Side-chain recognition between a nanobody and a Shewanella helix-turn-helix regulator

The target, a helix-turn-helix transcriptional regulator from Shewanella, or possibly one domain of it: MPSDRVNQSIEFDINPLIGITDMCAALQKSRATVHRWVKTQKLIAPVYRNRRTLGWCPNEFKRWLSSQDNAPKH

The starting binder, a nanobody numbered sequentially along its chain: EVQLVESGGGVVQPGGSLRLSCVASRIISGIGVMAWYRQTPGNQRDWLATIFSPRVSDYADSVKGRFTVSRDNAKNTVYLQMNSLRPEDTALYYCRDELRRYWGQGTLVTVSS

Folding the sequences together gives this model.
Amino acid sequence: MPSDRVNQSIEFDINPLIGITDMCAALQKSRATVHRWVKTQKLIAPVYRNRRTLGWCPNEFKRWLSSQDNAPKH
Amino acid sequence: EVQLVESGGGVVQPGGSLRLSCVASRIISGIGVMAWYRQTPGNQRDWLATIFSPRVSDYADSVKGRFTVSRDNAKNTVYLQMNSLRPEDTALYYCRDELRRYWGQGTLVTVSS
């Protein structure tokens, strides 16, 4: 039980990363489309760790959605 | 086109609670990324909360711990539960479809003693 998790639990309510299933739901696109959009830099890159995709930062995704003509229209 | 209608605003005493609803209509694929904003006269709309999916949401620091966003996909509805309301929460509250960039009409919340 890490003692510094009291400080991290103060920050614990800061958002989890958006996983692939949630990103698909958010964008209303298939996994294949989301992967292709990352590869072609149409969508922001997710956070990687140890060669694993962890998910997307909500703040970066909000900024991407707010950017002018780069946000997908449905 | 998406049409968004907020409801649930009203007058409440400080410390009270309200639940706002935002019903989305004319949606083929269901609701995607939805957000709540509020606006006082003479100011820009302030972001409050975003719900990215049924499990993932984010909040402005000013409302974190007091407000909760949620959704019911079967009803194409997003909710904002507002607890521990303060007079400074008095505003016109809007929902927004962040993919399609549509705004609702707003619902007025007044918090006064």
């Amino acid at each position: 039980m890490p003692s510094d998790r009291v400080n991290q639990s103060i920050e614990f309510d800061i958002n989890p990363l958006i996983g692939i299933t949630d990103m698909c739901a958010a964008l209303q696109k298939s996994r294949a489309t989301v992967h292709r959009w990352v590869k072609t830099q149409k969508l922001i890159a997710p956070v990687y760790r140890n060669r694993r995709t962890l998910g997307w930062c909500p703040n970066e995704f909000k900024r991407w959605l707010s950017s002018q003509d780069n946000a997908p229209k449905h | 086109e998406v049409q968004l209608v907020e409801s649930g605003g009203g007058v409440v005493q400080p410390g009270g609670s309200l639940r706002l609803s935002c019903v989305a209509s004319r949606i083929i694929s269901g609701i995607g990324v939805m957000a709540w904003y509020r606006q006082t006269p003479g100011n820009q709309r302030d972001w409050l909360a975003t719900i990215f999916s049924p499990r993932v949401s984010d909040y402005a620091d000013s409302v974190k711990g007091r407000f909760t966003v949620s959704r019911d996909n079967a009803k194409n509805t997003v909710y904002l539960q507002m607890n521990s309301l303060r007079p400074e929460d008095t505003a016109l509250y809007y929902c927004r479809d962040e993919l399609r960039r549509y705004w609702g009409q707003g619902t007025l919340v007044t918090v006064s003693s």

The site spans the target's Asn15 to Gln28 and Pro58 to Asp69, with helical residues bordered by loops. The binder's CDR1 and CDR3 meet it around Gln28 and Leu65, and CDR2 around Ile18, Asp22 and Pro58. All structures and binding effects here are computed, not measured. Each design is made from, and compared with, the best so far, called the reference.

The D58N+R101S variant is expected to bind on par with the reference, the starting nanobody. In CDR2, Asn58 gives up a salt bridge to target Lys62 but hydrogen-bonds to target Asn15 and Asn59. In CDR3, Ser101 trades hydrogen bonds to the target backbone for one to Asp69, which binder Arg96 also engages. Gains may offset losses, and the reference stands.

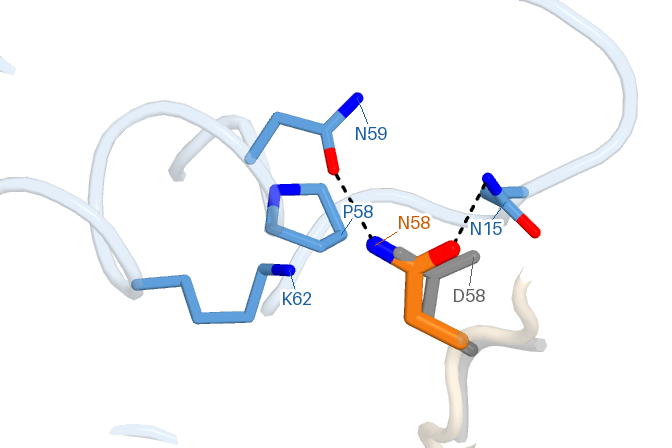
D58N near target Asn15, Asn59 and Lys62, with the old side chain gray, the new one orange and target residues blue. Each close-up shows one of several predicted models, with close polar atoms joined by dashes; the discussion ignores those that don't recur across predictions.

For predicted binding, G32H+E98V+R100D is very harmful. No reliable pose emerges, so only the old contacts offer clues. Gly32 in CDR1 grazes target Ala25, Ala26 and Gln28, where a ring may not fit. In CDR3, Glu98 brushes target Leu65, and Arg100 hydrogen-bonds to target Gln28, which a short aspartate may not reach.

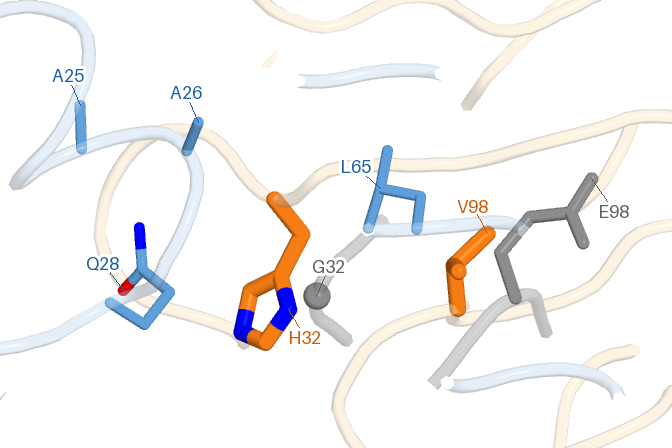
G32H and E98V near target Ala25, Ala26, Gln28 and Leu65.

Introducing D58Y+R100N decreases the computed affinity. Tyr58 rests against target Pro58 and Asn59 in place of the aspartate's polar bonds, while Asn100 loses hold of target Gln28. Either change could be responsible.

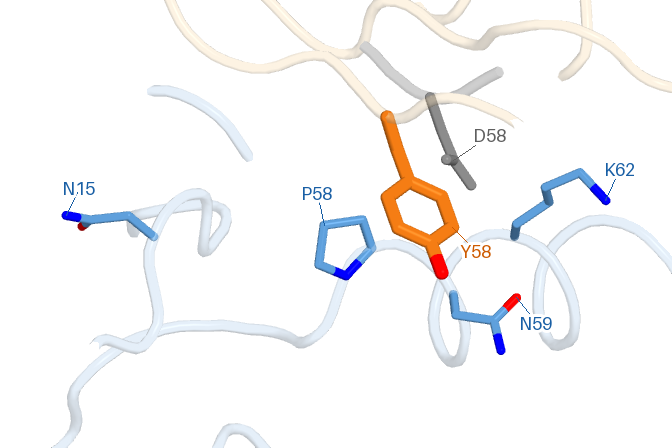
D58Y near target Asn15, Pro58, Asn59 and Lys62.

With R55Y+R101K, the predicted affinity is raised. Tyr55 in CDR2 forfeits a salt bridge to target Asp22. Lys101, however, keeps a hydrogen bond to the backbone of target Leu65, lies along Gln68 and pairs with Asp69. Binder Arg96 also pairs with that aspartate, and binder Val33 gains a backbone hydrogen bond to target Ala26. These gains plausibly outweigh the loss, and both mutations enter the reference.

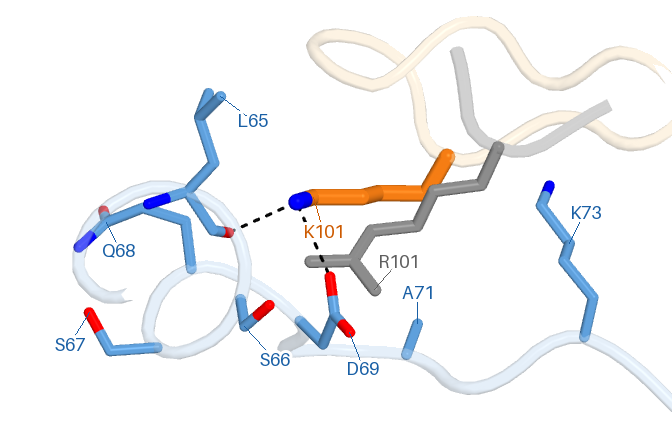
R101K near target Leu65, Gln68 and Asp69.

Modelled binding for S29L+S57K+L99E seems far weaker than for the reference. The complex cannot be placed with confidence. Ser29 in CDR1 binds target Gln28 through a backbone hydrogen bond, and Ser57 in CDR2 hardly meets the target. Leu99 in CDR3 lies against target Leu27 and Gln28, so a likely suspect is the carboxylate, costly to bury beside a leucine.

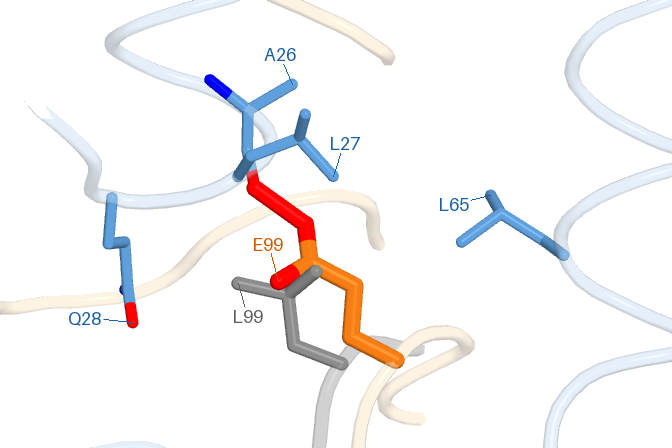
L99E near target Ala26, Leu27 and Gln28.

Following D58K+R100N, the target is expected to be bound much less well. Lys58 touches target Pro58, but exchanges the bonds to Asn15 and Lys62 for a possibly repulsive like charge. Asn100 only skims target Gln28, and binder residues 29 and 33 lose backbone hydrogen bonds.

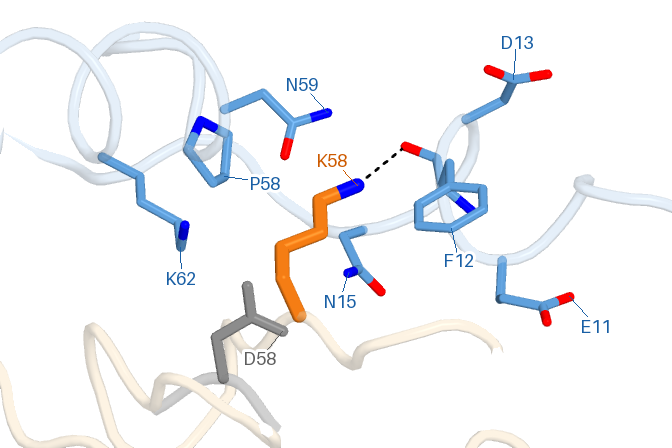
D58K near target Asn15, Pro58 and Lys62.

The D58T+K101R variant is predicted to bind more weakly than the reference. The restored Arg101 keeps the lysine's contacts and adds a hydrogen bond to the backbone of target Gln68. Suspicion therefore falls on Thr58, which meets target Pro58 but lets go of Asn15 and Lys62.

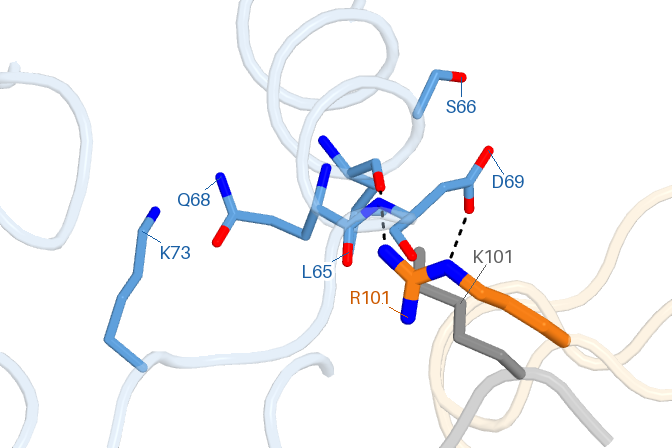
K101R near target Leu65, Gln68 and Asp69.

In the prediction, S29N+D58E+R100Q is strongly detrimental. Gln100 preserves the hydrogen bond to target Gln28, but Asn29 loses its own. Glu58 turns from target Asn15 and Lys62 to Asn59, so retaining the charge does not retain the salt bridge.

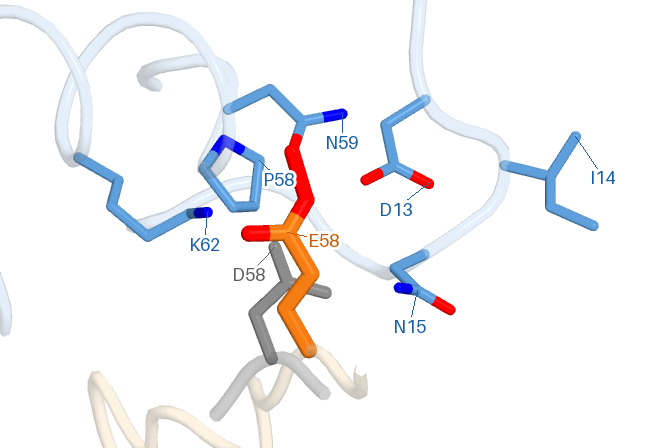
D58E near target Asn15, Asn59 and Lys62.

Introducing G32R+T50S sharply decreases the predicted affinity. No credible pose is found. Thr50 in CDR2 has only a glancing contact with target Lys62, so the likelier cause is a long arginine crowding the space that glycine leaves beside target Ala25 and Ala26.

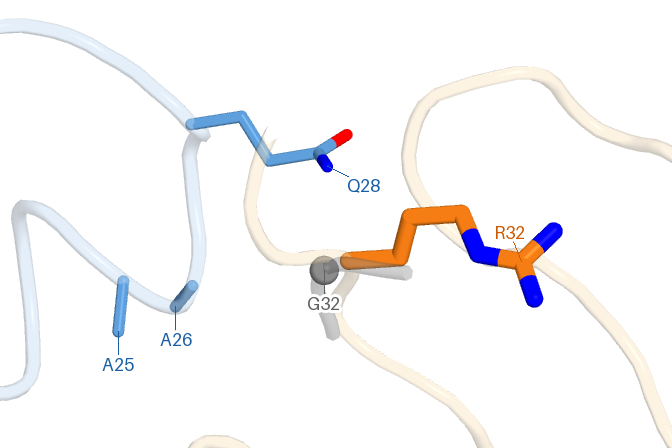
G32R near target Ala25, Ala26 and Gln28, with the variant laid onto the earlier design's pose.

With S29R+D58I, the computed affinity is raised. Arg29 scarcely touches target Gln28, but Ile58 fits against target Asn15, Pro58, Asn59 and Lys62. Binder Val56 moves from target Asp22 onto Ile18 and Pro58. A branched hydrocarbon appears to cover this surface more fully than tyrosine or threonine, perhaps repaying the lost salt bridge. Both mutations are carried forward.

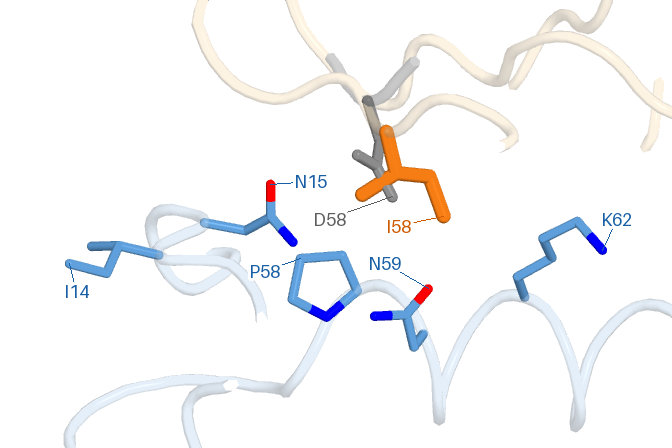
D58I near target Asn15, Pro58, Asn59 and Lys62.

Predicted binding for S57T+I58P seems much weaker than for the reference. Neither new residue keeps a steady contact, and binder Lys101 loses its salt bridge to target Asp69. Proline removes the isoleucine's packing and, lacking an amide hydrogen, may distort the strand.

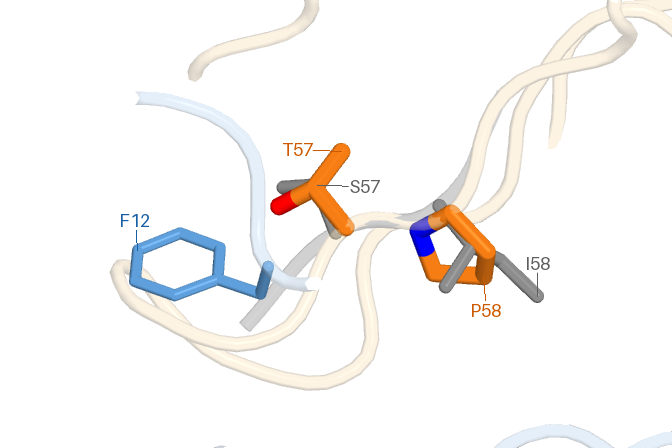
I58P and S57T with target Phe12, the old binder laid onto the new pose.

Following V33L+F52L, the target is expected to be bound far worse. Leu33 in CDR1 adds target Phe61 to the valine's contacts with Ala26 and Leu65. Leu52 in CDR2 keeps target Ile18 and Phe61 but loses Pro58, and binder Gly30 loses its backbone hydrogen bond to target Gln28. Although still hydrophobic, the pair may have the wrong shape.

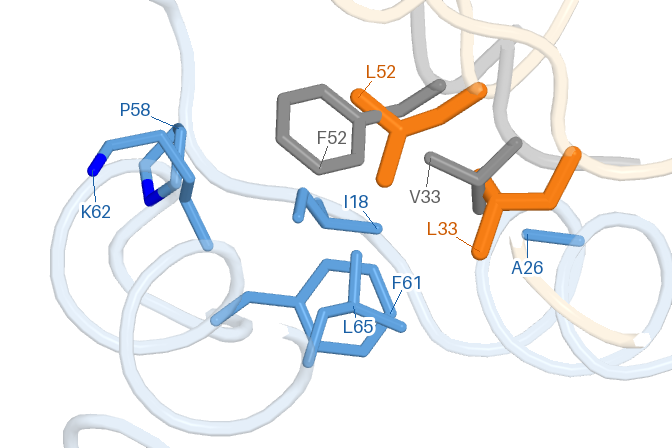
F52L and V33L near target Ile18, Ala26, Pro58, Phe61 and Leu65.

The V56I+S57A+L99I variant is predicted to bind more strongly than the reference. Ile56 offers an extra carbon to the same target residues, Pro16, Ile18 and Pro58, and Ala57 makes no steady contact. Ile99 stays on target Leu27 while shifting from Gln28 to Ala26. A snugger nonpolar fit may explain the gain, despite binder Ser53 losing its hydrogen bond to target Asp22. All three mutations join the reference.

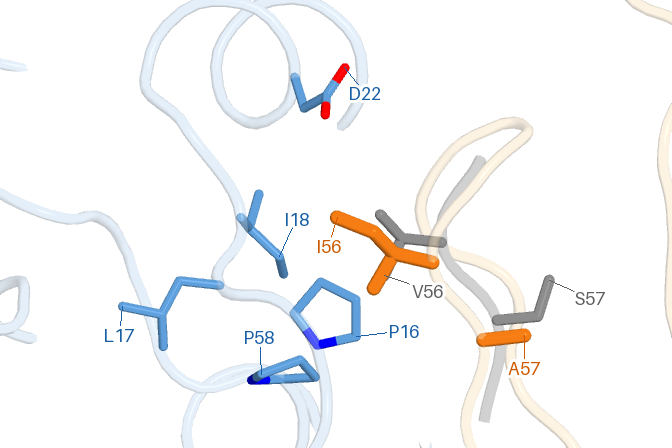
V56I and S57A near target Pro16, Ile18, Asp22 and Pro58.

For modelled binding, R29K+V33M is very harmful. Lys29 holds the backbone hydrogen bond to target Gln28 that Arg29 makes in the reference. Met33 keeps target Leu65 but leaves Ala26 for Phe61 and Lys62. As in the Leu33 design, binder Gly30 loses its bond, suggesting that bulk here displaces CDR1.

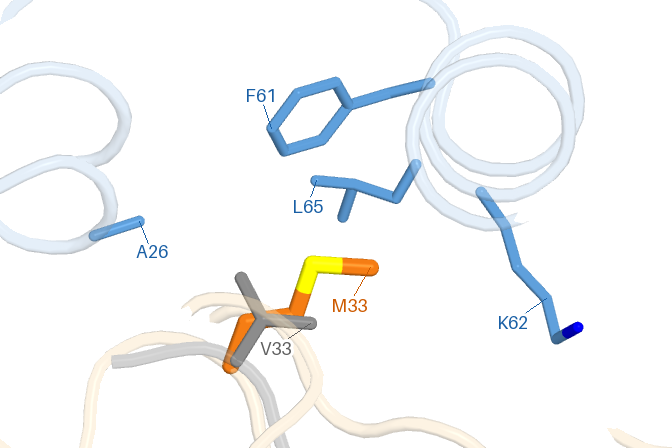
V33M near target Ala26, Phe61, Lys62 and Leu65.

Introducing G32E+R100I greatly decreases the computed affinity. The pose is again unresolved. The side chain of Ile100 cannot hydrogen-bond to target Gln28, and Glu32 adds bulk beside the target's alanines. Aromatic, basic and acidic replacements of Gly32 have fared alike, pointing to lack of room, although none was tried alone.

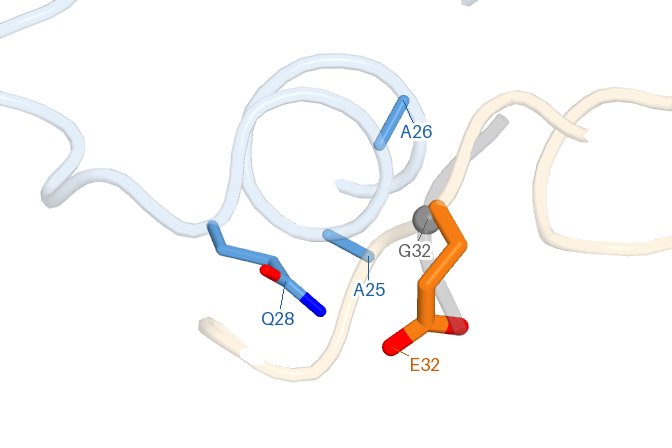
G32E near target Ala25, Ala26 and Gln28, with the variant laid onto the earlier design's pose.

With F52L+E98W+I99M, the predicted affinity is much lowered. Trp98 gains packing on target Trp64, Leu65 and Gln68, but the pose shifts. Leu52 again misses target Pro58, Met99 loses target Ala26, and binder Lys101 slips from the backbone of target Leu65. The new aromatic contacts seem to come at the expense of established ones.

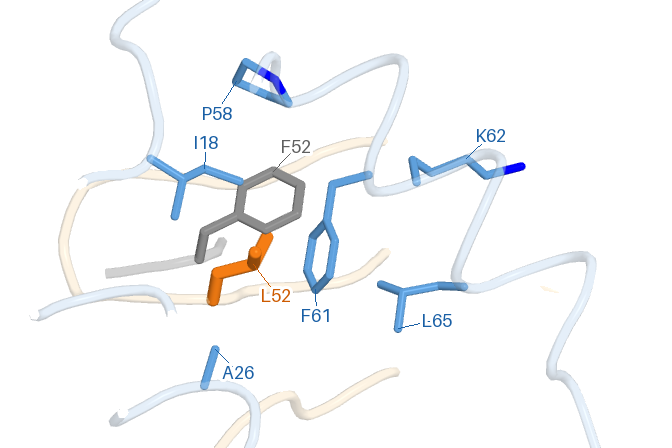
F52L near target Ile18, Pro58 and Phe61.

The best design combines S29R+R55Y+V56I+S57A+D58I+L99I+R101K. It is predicted to bind far better than the start, with a confidently modelled interface.

Its sequence: EVQLVESGGGVVQPGGSLRLSCVASRIIRGIGVMAWYRQTPGNQRDWLATIFSPYIAIYADSVKGRFTVSRDNAKNTVYLQMNSLRPEDTALYYCRDEIRKYWGQGTLVTVSS

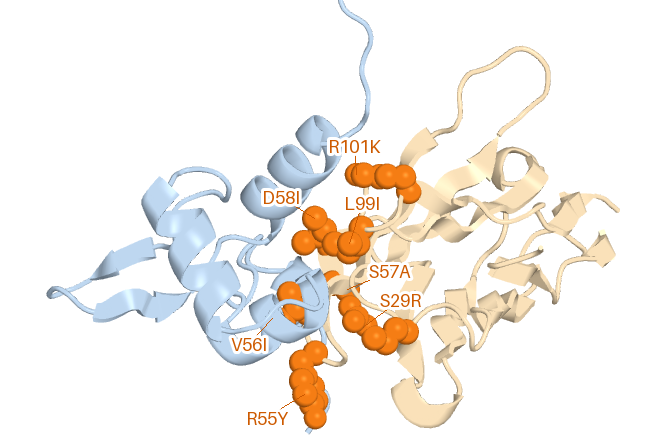
The whole final complex, with the target pale blue, the binder pale orange and side chains that differ from the start as orange spheres.

Because mutations came in groups, the preference at each position is an inference. The predictions favor a closely fitted hydrophobic center. The binder's Phe52, Ile56 and Ile58 surround target Pro58 and extend to Pro16, Ile18, Phe61 and Lys62, the last also contacted by framework Trp47. Compact, branched Val33 and Ile99 cover target Ala26, Leu27 and Leu65.

At the rim, they favor positive charge from binder Arg96 and Lys101 beside target Asp69, and hydrogen bonds to target Gln28 from binder Arg100 and the backbone at positions 29 and 30. The starting salt bridges to target Asp22 and Lys62 appear dispensable.

They disfavor replacing the binder's Gly32 with a bulky residue, enlarging Val33, shrinking Phe52 to leucine or giving up Arg100. Lysine, glutamate or proline at binder position 58, and an acid at 99, also appear best avoided.